A nanobody against a Flavobacteriales ribonuclease P protein

A surface rich in lysine and arginine is awkward to grip, because those long, charged side chains are flexible and content in water. The site here, on the protein component of ribonuclease P from Flavobacteriales, mixed such residues with aromatic and aliphatic ones across helices, strands and loops. The problem for a nanobody was to bury the greasy parts without leaving polar groups stranded.

The target: MSDNCFPKEEKLISRKQIRYLFSEGKRFYKHPINIIYCNSEVKLERGVQILIGASKKRFKKAYQRNKIKRLLREAYRLERKKFHEKSPPLYIGFLYANNKIESLDFLRIVIKEALNIISQEIKS

The starting nanobody: EVQLVESGGGLVQTGGSLRLSCTASGSISNFLFIGWYRQVPGTQYELVAGINFFDLIVYEDSVKGRFTISRDNAKNTLYLQMNSLKPEDTGMYYCAGLLEGESDLSWGQGTQVTVSS

A model of the two together, with the target as the first chain:
Amino acid sequence: MSDNCFPKEEKLISRKQIRYLFSEGKRFYKHPINIIYCNSEVKLERGVQILIGASKKRFKKAYQRNKIKRLLREAYRLERKKFHEKSPPLYIGFLYANNKIESLDFLRIVIKEALNIISQEIKS
Amino acid sequence: EVQLVESGGGLVQTGGSLRLSCTASGSISNFLFIGWYRQVPGTQYELVAGINFFDLIVYEDSVKGRFTISRDNAKNTLYLQMNSLKPEDTGMYYCAGLLEGESDLSWGQGTQVTVSS
């Protein structure tokens, strides 16, 4: 699965947007992923933009970091459909916090649970 | 449990400088975000400067160009160099961050900065 399968519109790539996410975002942890999320600062924007990260401290080789990032993107892509149908504009960061690269199936479960938590929090 | 301990606060004249230090009991590189917050009595805490997981640095607009945040991972220490201080910079300064695997920010006890006119 390559980055070409992940739509440009769903990537959170602006330094301004990333700063906003870290300063204003709500946070929780679902092992092995730290999740940060907030409403998008662009008032009329529709959809969800995500940021995926892997620690240089935990993964010293770039290919390792790229592998976990690819797995997380794929897990999100596979689980996002129902979430996107009901979601307001959001920024979400998925920040991997484990030394071990988990399987796609495991990460899908974690991502699904994280999206459910976010859905409940934004409805209240 | 990671503890954050601030030092370097004090009384300084307008235009002066202070350097705040924040030492962590554990590895500072395990923070997804770590920064300096300040509070003027009767107000909410505001982020003054921070370093995130991607080494991106953010500053509050009013301190940009005057304050410099840095960290030394080997010493587990976060710094805030504060130059050209103004009376408006007076407040309690806290080191705080989101530790990897946690849901809430970890906070230090704070260090007072007072800028006299």

All structures and outcomes here were computed, and none was tested by experiment. Numbering is sequential along each chain, not by an antibody scheme. Each round made substitutions in the parent, meaning the best design so far. The first parent had no pose on the target that could be trusted.

Round 1 made F54Y in CDR2, and with it the binder was predicted to hold the target about as firmly as before. Neither version settled into a reliable pose, so the added hydroxyl could not be tied to any contact. The parent stayed.

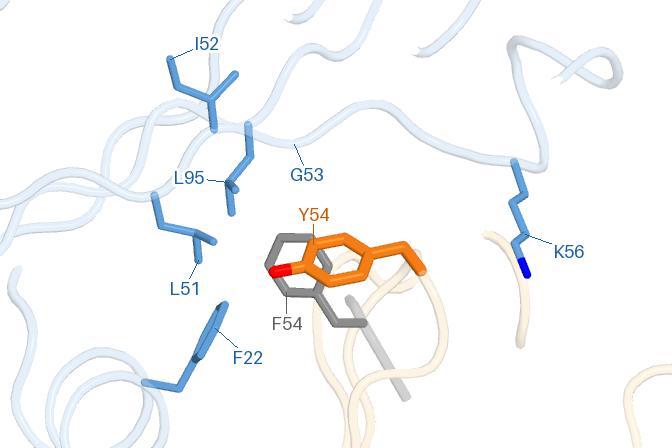
F54Y near target F22, G53, K56 and L95, with the old side chain gray, the new one orange and target residues blue. Each close-up shows one of several predicted models, with close polar atoms joined by dashes; the text counts only contacts that most of the models share.

Round 2 paired N30S with L32F in CDR1, and this variant was predicted to bind far better. A defined pose appeared, with binder S30 hydrogen-bonded to target K57 and binder F32 resting against target N34, S55, L95 and A97. A broad, rigid ring plausibly covered that patch better than leucine, though the round could not divide the credit. Both substitutions were carried forward.

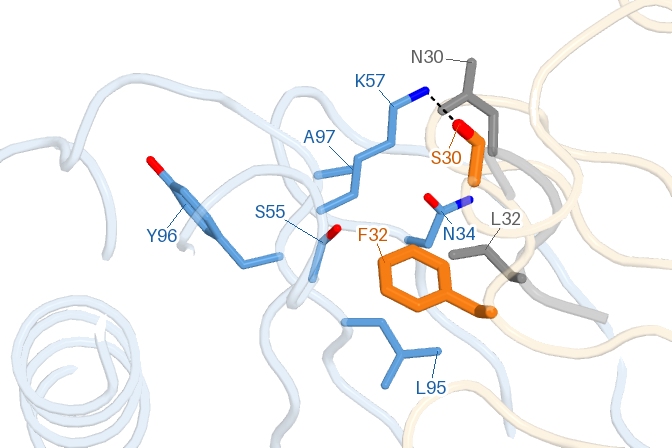
N30S and L32F with target N34, S55, K57, L95, Y96 and A97.

After S30D, F33A and the CDR3 substitution D104G in round 3, the binder showed a large loss in predicted affinity. In the parent, S30 had bonded to target K57 and F33 had leaned on target F22, while D104 had no steady partner. The variant could not be placed reliably, even with an aspartate that might have suited the lysine. No single substitution could be blamed, and all were dropped.

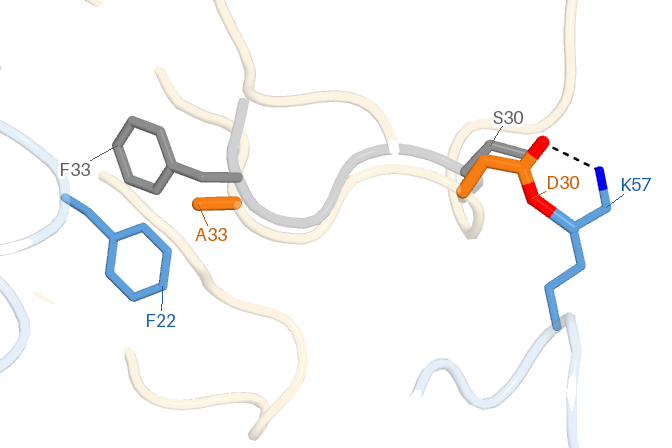
S30D and F33A with target F22 and K57.

Applied to the parent in round 4, S103N in CDR3 strongly disfavored modelled binding. Asparagine kept the serine's hydrogen bond to the backbone of target Y29, and binder F54 even gained contact with target G53. The contacts did not explain the loss, and serine stayed.

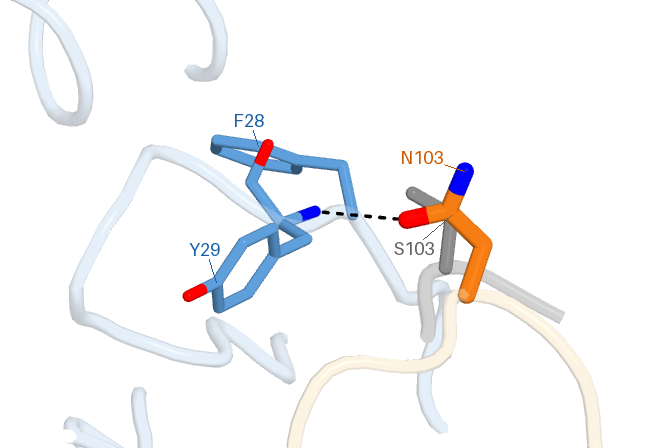
S103N with target F28 and Y29.

With F53H in CDR2 and G101L in CDR3, the round 5 binder was predicted to hold the target far less firmly. Binder F53 had lain against target G53 and L95, and the backbone of G101 had hydrogen-bonded to target N34. The pose now became uncertain. A more polar ring or a crowded CDR3 could have been responsible, and neither substitution was kept.

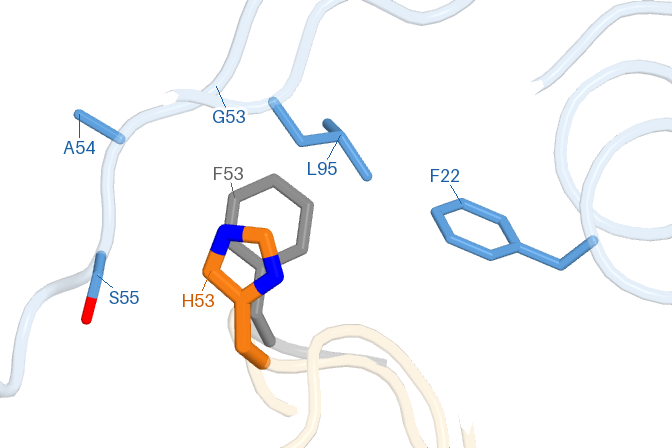
F53H, superimposed on the parent's pose, with target F22, G53, A54, S55 and L95.

Round 6 tried E102Q in CDR3, and the variant was expected to bind about the same. Both residues made a backbone hydrogen bond with target N34, which probably explained why the charge mattered little. Binder F53 gained contact with target A54, to no evident benefit. The parent was unchanged.

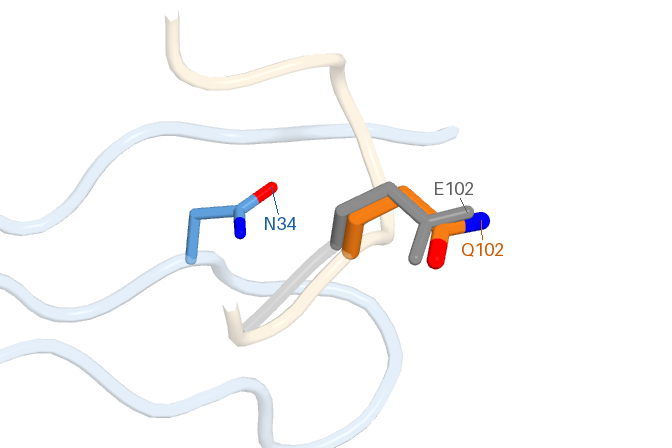
E102Q with target N34.

After F32H and F33H in round 7, predicted affinity fell far below the parent's. The phenylalanines had covered the patch around target L95 and A97 and the ring of target F22, respectively, and the histidine variant had no dependable pose. Histidine is flat but smaller and more polar, so it may have been harder to bury at either place. The pair was discarded.

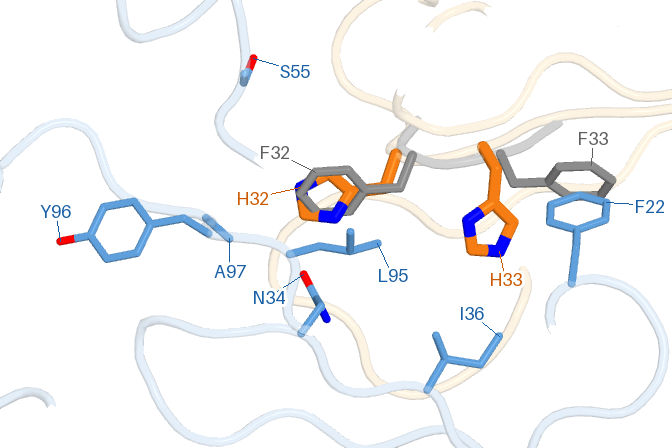
F32H and F33H with target F22, N34, L95 and A97.

In round 8, F32L together with F53V strongly disfavored computed binding. Both rings had touched target L95, and with both gone there was no credible pose. Position 32 had returned to its starting leucine, which made it a suspect, but this round alone could not separate the substitutions. The parent stood.

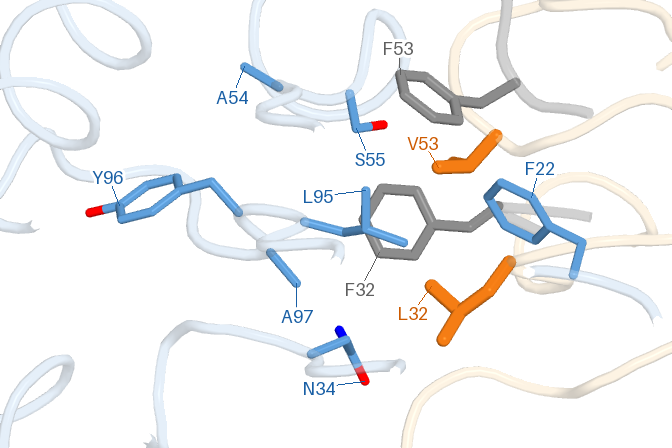
F32L and F53V with target F22, N34, A54, S55, L95 and A97.

With G101F alone, in round 9, the modelled hold on the target was far weaker. The glycine's backbone bond to target N34 could no longer be traced, as the whole pose was in doubt. Glycine permits close approach and backbone angles that other residues resist, and either property might have mattered here and in round 5. It was retained.

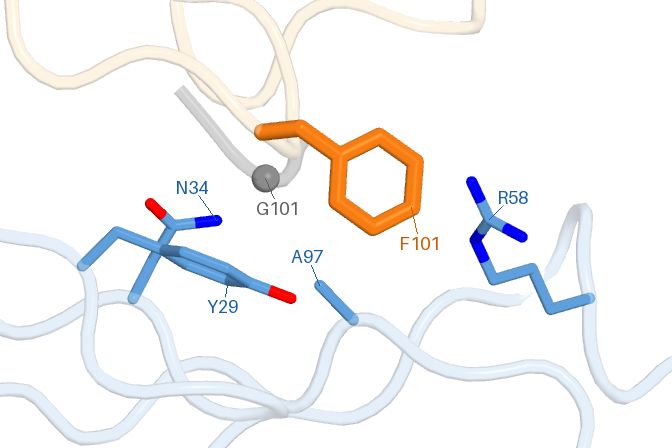
G101F with target Y29, N34, R58 and A97.

Round 10 tested F33V, and that variant was predicted to bind far worse. The ring had met target F22, whereas the valine version had no trustworthy placement. Lost packing, or a branched side chain disturbing CDR1, were possible reasons in this parent, which kept F33.

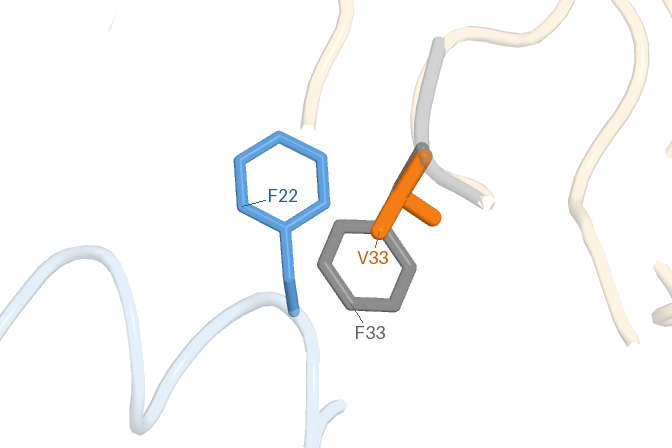
F33V, superimposed on the parent's pose, with target F22.

After F53V alone, in round 11, the binder showed a clear gain in predicted affinity. Valine gave up the ring's contacts with target G53 and L95 and only grazed target F22. However, binder F54 now reached target F22 and G53, and the backbone of binder I57 bonded to target R19. The smaller residue apparently let CDR2 seat itself better. This became the parent, and it pointed to F32L as the trouble in round 8.

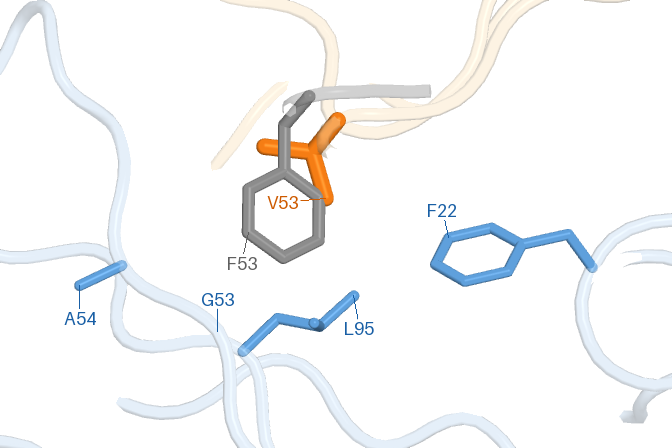
F53V with target F22, G53, A54 and L95.

Applied to this parent in round 12, F32Y strongly disfavored predicted binding. Phenylalanine had nestled against target N34, L95 and A97, and adding only a hydroxyl left the pose unresolved. The patch seemed to have no room or no partner for a polar tip, so F32 remained.

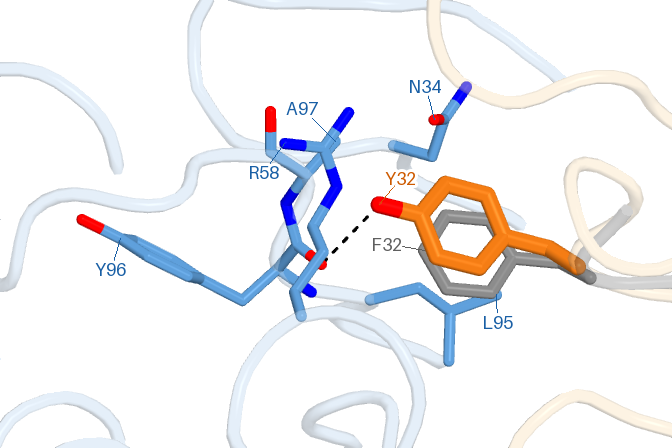
F32Y with target N34, R58, L95, Y96 and A97.

With F33S and F54G in round 13, the binder was expected to hold the target far less firmly. Both rings had touched target F22, and F54 had also covered target L51 and G53. Removing so much nonpolar surface at once probably explained why no reliable pose remained. The pair was not adopted.

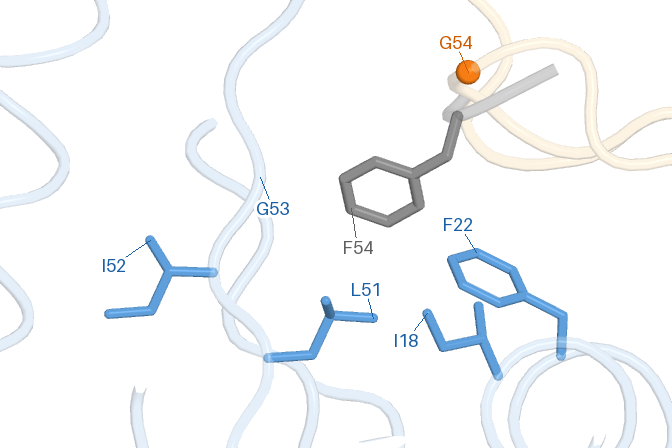
F54G, superimposed on the parent's pose, with target I18, F22, L51, I52 and G53.

Round 14 combined F33S, N52I in CDR2 and E102Q, and the variant was predicted to bind better. Binder S33 still touched target F22, I52 extended the asparagine's contact with F22 to target I18, and Q102 kept the backbone bond to target N34. The framework joined in, with Y37 bonding to the backbone of target F22 and the L47 backbone to target R19, while binder F32 reached target Y96. Binder F54 left target F22, I57 lost its bond to target R19, and E100 stopped leaning on target R58.

The isoleucine may have supplied nonpolar surface that made the ring at position 33 dispensable, but it was never tested alone. All three substitutions were carried forward.

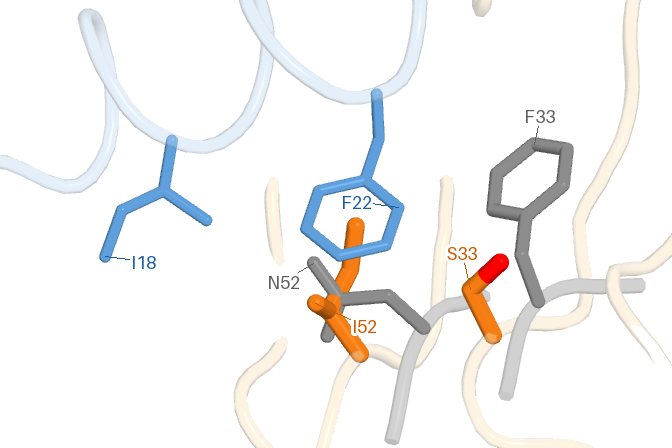
F33S and N52I with target I18 and F22.

After I52T, L98I and G101S in round 15, predicted affinity dropped sharply. Binder T52 still met target I18 and F22, and I98 in CDR3 added target F22 to the leucine's contact with R27. But S101 had no steady partner, and the bonds from binder Q102 to target N34 and from S103 to the target Y29 backbone vanished. Binder L56 also left target I18. A new backbone bond from binder E100 to target N34 evidently did not compensate, and the parent stayed.

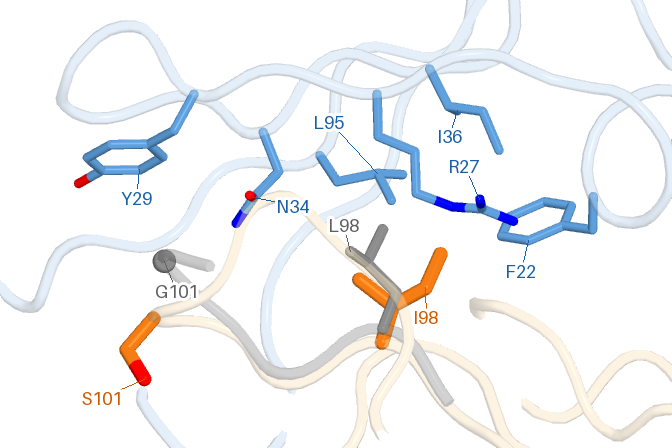
L98I and G101S with target F22, R27, Y29, N34, I36 and L95.

In round 16, F54I with G101S plainly disfavored modelled binding. Binder F54 had lain against target G53, K56 and K69; isoleucine kept K56 and otherwise found R65. Again S101 made no steady contact and the Q102 and S103 bonds disappeared, and binder L98 left target R27. The repeated pattern suggested that serine at 101 displaced CDR3, although F54I may have contributed. Neither was kept.

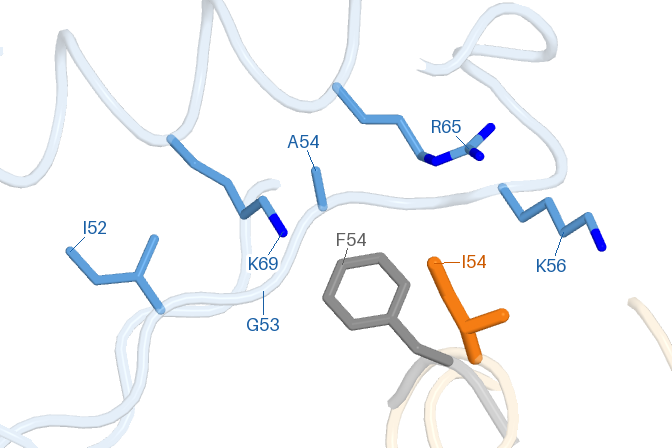
F54I with target I52, G53, A54, K56, R65 and K69.

The best design was the round 14 variant, carrying N30S, L32F, F33S, N52I, F53V and E102Q. It had a confident modelled interface and was predicted to bind far better than the start.

Its sequence: EVQLVESGGGLVQTGGSLRLSCTASGSISSFFSIGWYRQVPGTQYELVAGIIVFDLIVYEDSVKGRFTISRDNAKNTLYLQMNSLKPEDTGMYYCAGLLEGQSDLSWGQGTQVTVSS

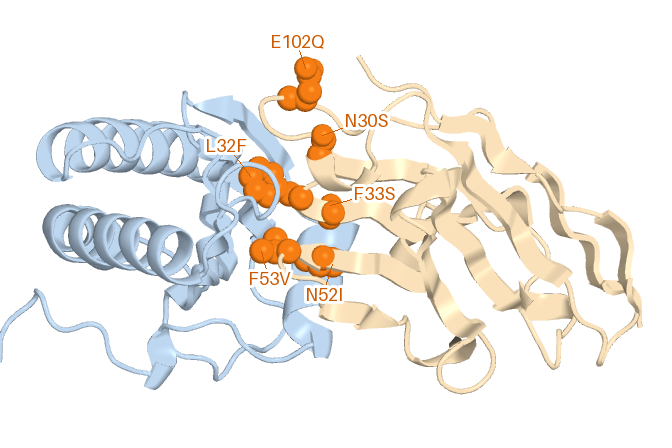
The whole final complex, with the target pale blue, the binder pale orange and side chains that differ from the start as orange spheres.

For this target, the predictions favored a nonpolar core edged by hydrogen bonds. They favored phenylalanine at binder position 32 over target L95, Y96 and A97, a compact valine at 53, and nonpolar cover for target I18 and F22, supplied by I52 alongside S33. Binder F54 was best left in place, though the evidence was less direct. In CDR3 they favored glycine at 101 and serine at 103, bonding to target N34 and the Y29 backbone, while 102 accepted glutamate or glutamine. Binder S30 bonded to target K57, and binder D55, D61 and E100 formed salt bridges with target K56, K16 and R58, although those acids were never varied. The things to avoid, by these predictions, were a polar or smaller residue at 32, any side chain at 101, asparagine at 103, and shrinking 33 without other cover for target F22.